Designing a minibinder against UPF0125 protein DD979_07545

The target is UPF0125 protein DD979_07545.

Target sequence: MTPVLVEVAYALAEKQRIYLLEVEPGTTAREAAMRAPIQGDFPHVDVAGSDLGVFGKAVRDDHILREGDRVEIYRALIADPKQVRKQRAAAGKPKKRVKRSR

Starting binder sequence: SELERAQAYNRAENRSLILLGRFKIEIERLGASRGQRRIIANDALRIIRRYLEENLVPDDAEELMAYIEELFDEVVNQ

Structure prediction before any mutation:
Amino acid sequence: MTPVLVEVAYALAEKQRIYLLEVEPGTTAREAAMRAPIQGDFPHVDVAGSDLGVFGKAVRDDHILREGDRVEIYRALIADPKQVRKQRAAAGKPKKRVKRSR
Amino acid sequence: SELERAQAYNRAENRSLILLGRFKIEIERLGASRGQRRIIANDALRIIRRYLEENLVPDDAEELMAYIEELFDEVVNQ
């Protein structure tokens, strides 16, 4: 009967938000994602249609949340992954890392 | 394959950006000095690097890690 404390998070490079929610036991990842007030900060996000994860692992909508879980709402997969990497590597090649030493 | 690789990269990037947000919240709450911000950032970057290396092909992990490090560096130095 004790509420389950979970987080719901969404992030862009320039803006990140993490929402703390108290939910009933048995609440699913999709239900928690839909309850977070994300549209107030990110009006463009289709929360109902977004892929979800918990701590970096993809989960189904019906994943039952546990105390301390962080639901991650993922941005839509861009049809051209090269364009996404172009955005991140705008300065060209990574200057700080030419190759990894072991 | 190609789709799976793209999906893994997308999840890793999104998770890393969420952790950047947590870092910003933490350093603001602590009133962290630049030196303290660097220490906290390094802890977060270690966690991120491990995840990237475990979940992405090496070239993608290296590329994303460099990008995420730049974002953390900017916040440390603000």

Every structure and every effect on binding described here is predicted by computation rather than measured.

1. Q: What does Arg15→Lys, in the binder's first helix, do to the starting design?
A: The variant is predicted to bind far worse. Arginine rests against target Gly56 while lying near the positive target Arg70. Lysine keeps that like-charge pairing but loses Gly56, so it may pay the electrostatic cost without the packing benefit. Binder Tyr9 also stops packing against target Arg88. The starting design remains the current lead.

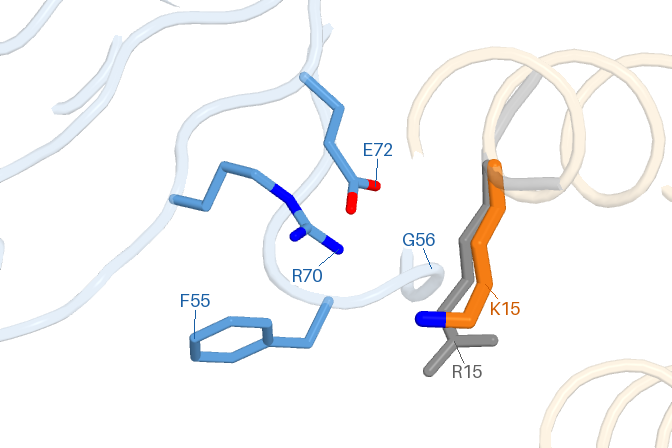
Arg15→Lys, with the old side chain gray, the new one orange, and target Phe55, Gly56, Arg70 and Glu72 blue. Dashes in these pictures mark polar contacts in a single prediction; the description keeps to bonds found in a majority of the models.

2. Q: How does Tyr67→Lys, in the binder's third helix, compare with the current lead?
A: Predicted binding is weaker, and the swap is dropped. Tyrosine only grazes target Ala13 and Arg88, whereas lysine hydrogen-bonds to the Arg88 backbone and meets target Gly92. Arg88 gains salt bridges to binder Asp60 and Glu63 but loses its bridge to binder Glu13. These mixed changes do not explain the result.

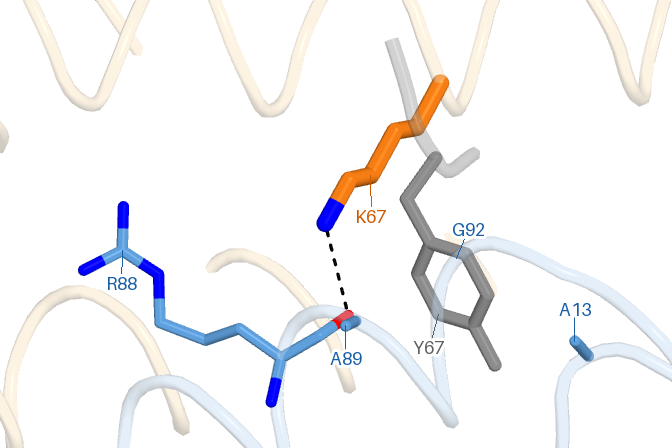
Tyr67→Lys beside target Ala13, Arg88 and Gly92.

3. Q: What follows from Arg22→Phe in the binder's first helix?
A: This swap is predicted to weaken binding greatly and is not kept. Arginine forms a salt bridge with target Glu7 and lies against target Ile18. Phenylalanine touches target Ile18 and Arg70 but has no charge to offer Glu7, which is probably the main cost. Binder Asn14 also loses a hydrogen bond to target Arg75.

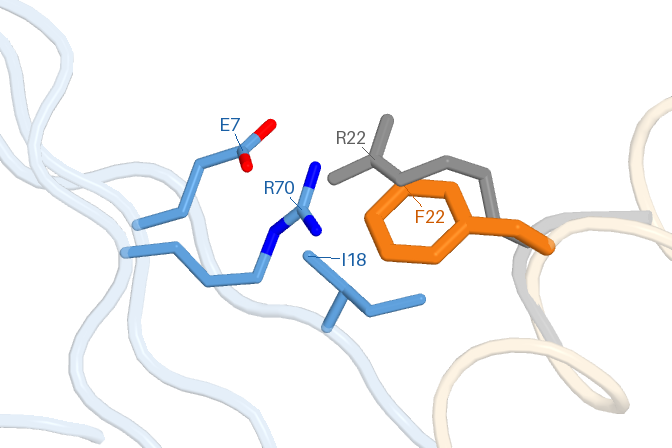
Arg22→Phe with target Glu7, Ile18 and Arg70.

4. Q: How does the binder fare with Lys24→Leu in its first helix?
A: It is predicted to bind worse, so Lys24 stays. Lysine donates a hydrogen bond to target Gln16, which the nonpolar leucine merely brushes. The binder also shifts, and its Glu13 loses the salt bridge to target Arg88. Either polar loss could contribute.

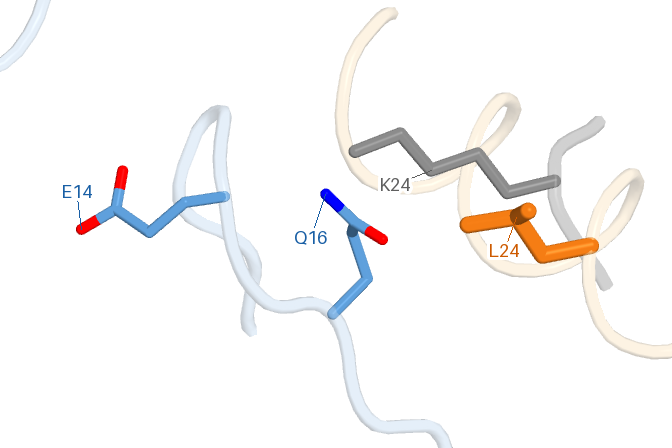
Lys24→Leu near target Glu14 and Gln16.

5. Q: What is the effect of Arg22→Lys in the binder's first helix?
A: Predicted binding is stronger, and this variant becomes the current lead. Like arginine, lysine pairs with target Glu7, rests on target Ile18 and sits near target Arg70. Elsewhere, binder Glu70 gains contact with target Pro94, while binder Tyr9 stops packing against target Arg88. The contacts offer no clear reason for the gain.

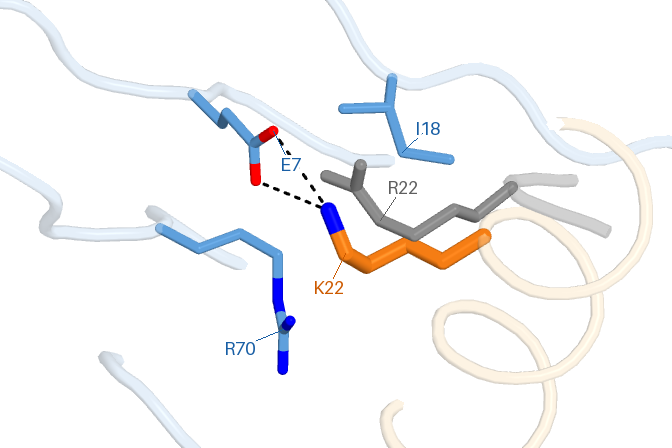
Arg22→Lys among target Glu7, Ile18 and Arg70.

6. Q: What happens with Ile18→Gly in the binder's first helix?
A: Predicted binding is much weaker, and the current lead stands. Binder Ile18 nestles against target Ala9, Arg70 and Glu72. The variant cannot be placed reliably on the target, so its contacts are unknown. Glycine has no side chain to fill that space and tends to loosen helices, both plausible causes.

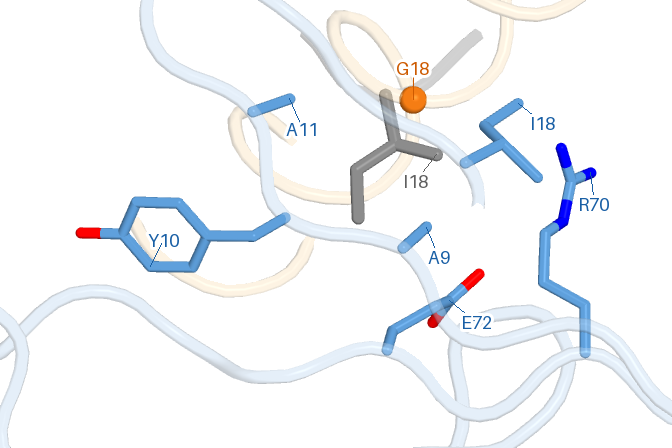
Binder Ile18→Gly with target Ala9, Arg70 and Glu72.

7. Q: How does Tyr67→Ser, in the binder's third helix, turn out?
A: The variant is predicted to bind far worse and is set aside. In the current lead, Tyr67 hydrogen-bonds to target Arg88 and lies against both it and target Gly92. Serine keeps a hydroxyl but seems too short to reach, making no lasting contact. The binder moves, and its Glu70 leaves target Pro94.

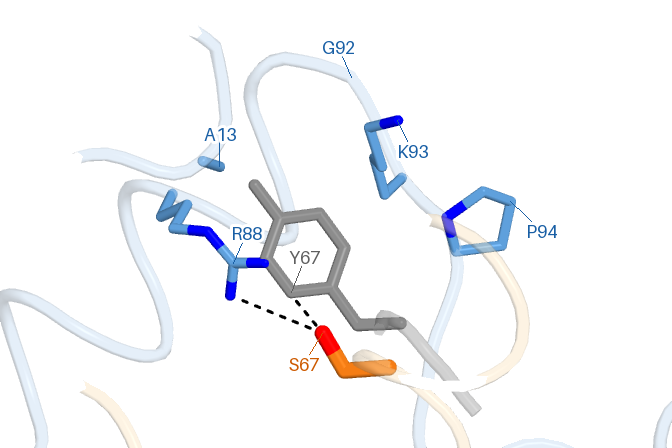
Tyr67→Ser near target Arg88, Gly92 and Pro94.

8. Q: What does Leu17→Glu do in the binder's first helix?
A: It is predicted to strengthen binding greatly, and it joins Lys22 in the current lead. Glutamate preserves leucine's packing against target Leu12 and Ala13 and adds a salt bridge to target Arg75, the likely source of the gain. The binder also resettles: its Ile18 reaches target Ala11, while its Glu13 and Tyr67 give up contacts with target Arg88.

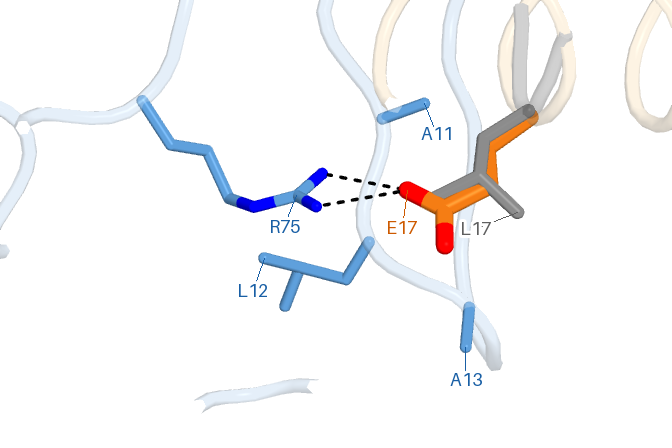
Leu17→Glu with target Ala11, Leu12, Ala13 and Arg75.

9. Q: What comes of Asn10→Leu in the binder's first helix?
A: Predicted binding is far weaker, so Asn10 is retained. Asparagine hydrogen-bonds to the backbone of target Arg75 and touches target Leu77. Leucine lies against both residues but cannot make that bond, suggesting that packing is no substitute here. The binder shifts too, and its Asn14 loses a hydrogen bond to Arg75.

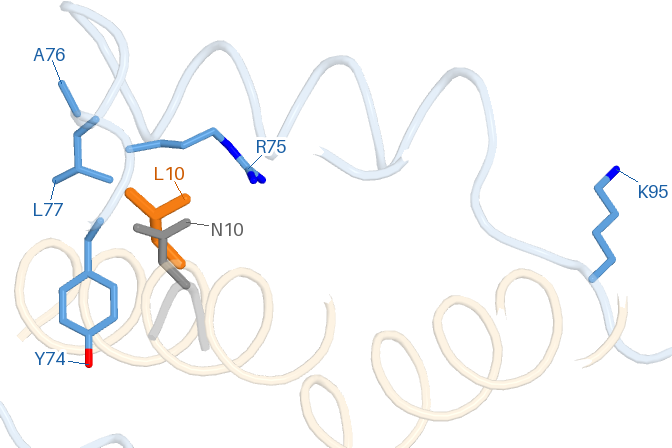
Asn10→Leu alongside target Tyr74, Arg75, Ala76 and Leu77.

10. Q: How does Asn14→Asp, in the binder's first helix, compare?
A: This variant is predicted to bind worse and is not carried forward. Both residues lie against target Tyr74 and Arg75 and hydrogen-bond to the Arg75 backbone. Aspartate turns a further hydrogen bond with Arg75 into a salt bridge, so the contacts show no obvious loss. Perhaps another acid beside binder Glu13 and Glu17 concentrates too much negative charge.

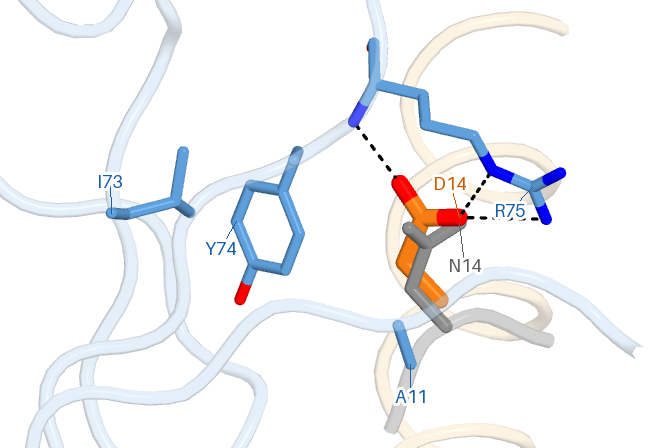
Asn14→Asp with target Ile73, Tyr74 and Arg75.

11. Q: What is the result of Tyr9→Phe in the binder's first helix?
A: Predicted binding is about the same, and the current lead keeps tyrosine. Neither ring holds a consistent contact with the target in this setting, so removing the hydroxyl probably costs little. Binder Ile18 loses touch with target Ala11 without evident effect.

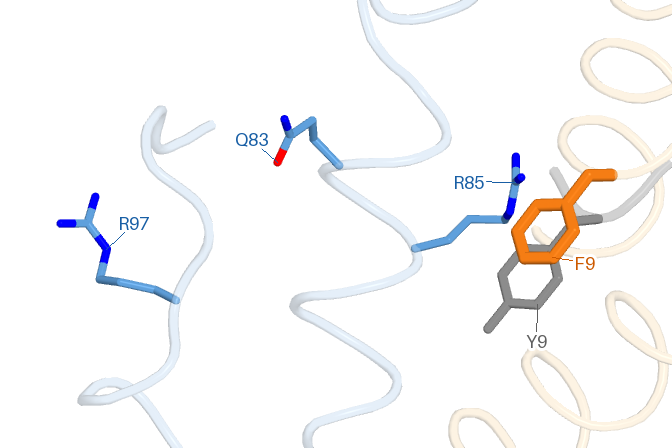
Tyr9→Phe with target Gln83, Arg85 and Arg97.

12. Q: How does the binder respond to Arg15→Tyr in its first helix?
A: It is predicted to bind better, and Tyr15 enters the current lead. Before the swap, Arg15 sits near target Arg70 and no longer packs against target Gly56. Tyrosine removes the like-charge pairing and settles against target Phe55 and Gly56, and both changes plausibly help. Binder Arg11 also reaches Gly56, and binder Leu20 meets target Gln16.

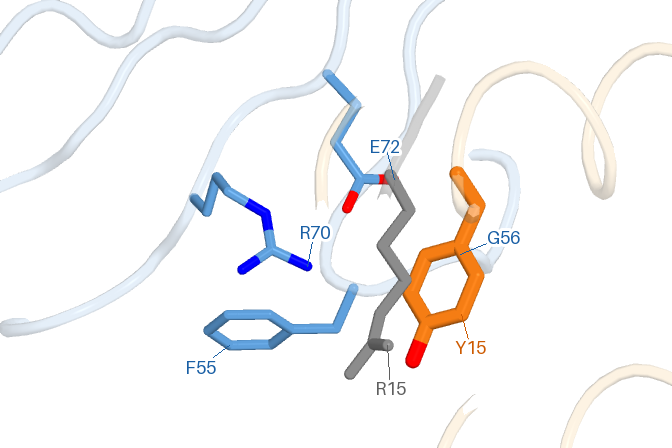
Arg15→Tyr beside target Phe55, Gly56 and Arg70.

13. Q: What does Lys22→Arg, in the binder's first helix, do now?
A: Predicted binding is essentially unchanged, and Lys22 stays. Either residue bridges to target Glu7 and rests on target Ile18, though only lysine packs against target Arg70. Lysine's advantage in variant 5 therefore seems to depend on the surrounding design.

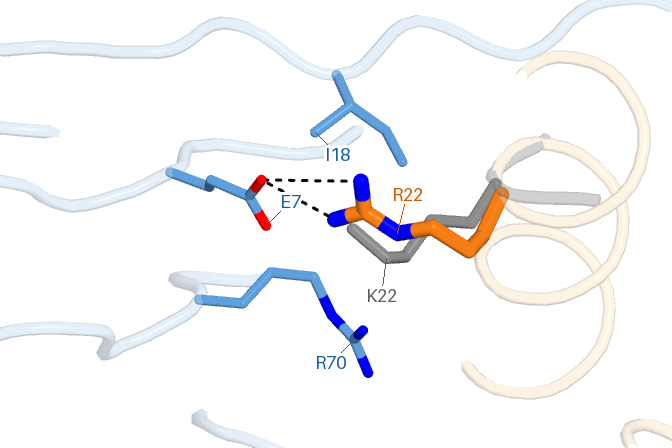
Lys22→Arg with target Glu7, Ile18 and Arg70.

14. Q: What follows from Gly21→Leu in the binder's first helix?
A: The swap is predicted to weaken binding sharply and is dropped. Glycine scarcely meets target Gln16, whereas leucine presses against target Gln16, Arg17 and Ile18. Meanwhile binder Leu20 loses Gln16, and binder Arg11 loses target Gly56. The added bulk may prop the helix away from its close fit.

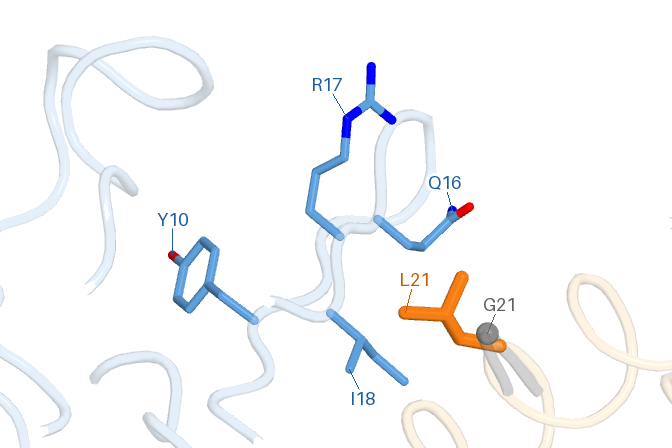
Gly21→Leu near target Tyr10, Gln16, Arg17 and Ile18.

15. Q: How does Tyr9→Lys fare in the binder's first helix?
A: The variant is predicted to bind about as well as the current lead, which stands. Tyr9 now hydrogen-bonds to target Arg85, while lysine finds no stable partner and the binder shifts. That hydrogen bond appears dispensable.

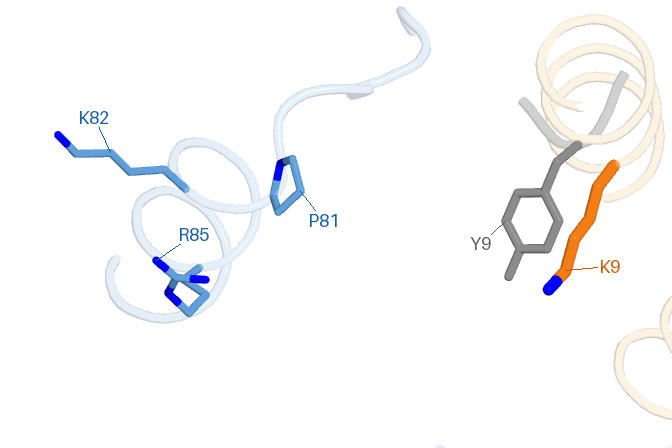
Tyr9→Lys with target Pro81, Lys82 and Arg85.

16. Q: What happens with Ser33→Asp in a binder loop?
A: Predicted binding stays level, and the swap is not adopted. Neither residue engages the target consistently, so the new charge presumably has nothing to pair with. Binder Ile18 regains target Ala11 with no apparent benefit.

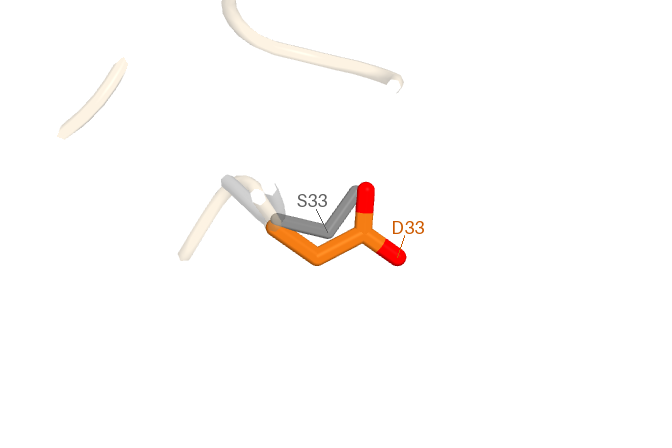
Ser33→Asp, with no target residue near enough to be drawn.

17. Q: What is the effect of Gln78→Leu at the binder's C-terminus?
A: Predicted binding is much the same, so Gln78 remains. Neither the polar nor the hydrophobic side chain settles on the target, and other contacts are unchanged, which probably accounts for the tolerance.

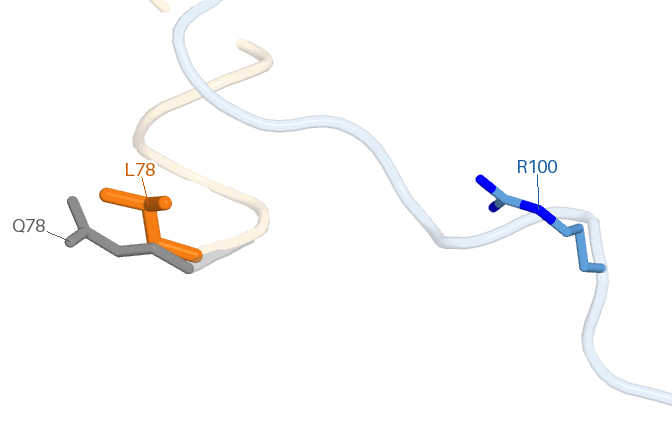
Gln78→Leu with target Arg100.

18. Q: What does Leu20→Ala do in the binder's first helix?
A: It leaves predicted binding about where it is, and the current lead keeps leucine. Leu20 lies against target Gln16, which the shorter alanine only skims. This packing seems to contribute little.

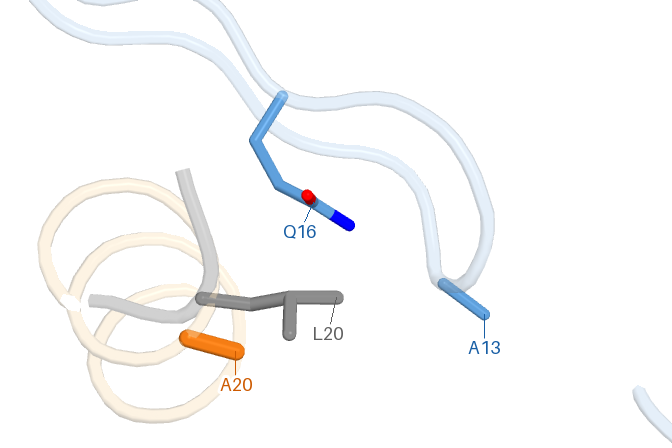
Leu20→Ala near target Ala13 and Gln16.

The best design overall is variant 12, which carries Arg15→Tyr, Leu17→Glu and Arg22→Lys. It is predicted to bind far better than the starting design, and its interface is modelled with confidence.

Final binder sequence: SELERAQAYNRAENYSEILLGKFKIEIERLGASRGQRRIIANDALRIIRRYLEENLVPDDAEELMAYIEELFDEVVNQ

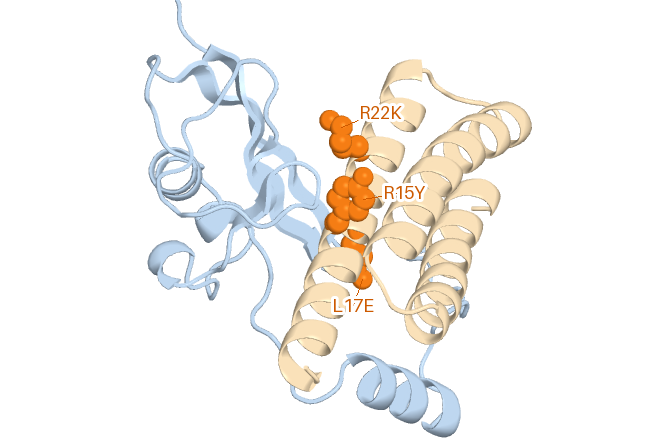
The whole final complex, with the target pale blue, the binder pale orange and the side chains that differ from the start as orange spheres.

The predictions favor a binder whose first helix carries most of the interface, with a polar cluster around target Arg75. Neutral amides at binder Asn10 and Asn14 hydrogen-bond to that residue's backbone, while acids at binder Glu13 and Glu17 pair with its charge. Nearby, they favor an uncharged aromatic at binder position 15 against target Phe55 and Gly56, and the hydrophobic binder Ile18 against target Ala9, Arg70 and Glu72. Further along the binder, they favor tiny Gly21, a positive residue at 22 for target Glu7, and a hydrogen-bond donor at 24 for target Gln16. In the third helix, binder Tyr67 is preferred to lysine or serine.

The predictions argue against hydrophobic replacements at binder positions 10, 22 and 24, aspartate at 14, lysine at 15, glycine at 18 and bulk at 21. Binder positions 9, 20, 33 and 78 tolerate the swaps tried, with no predicted gain.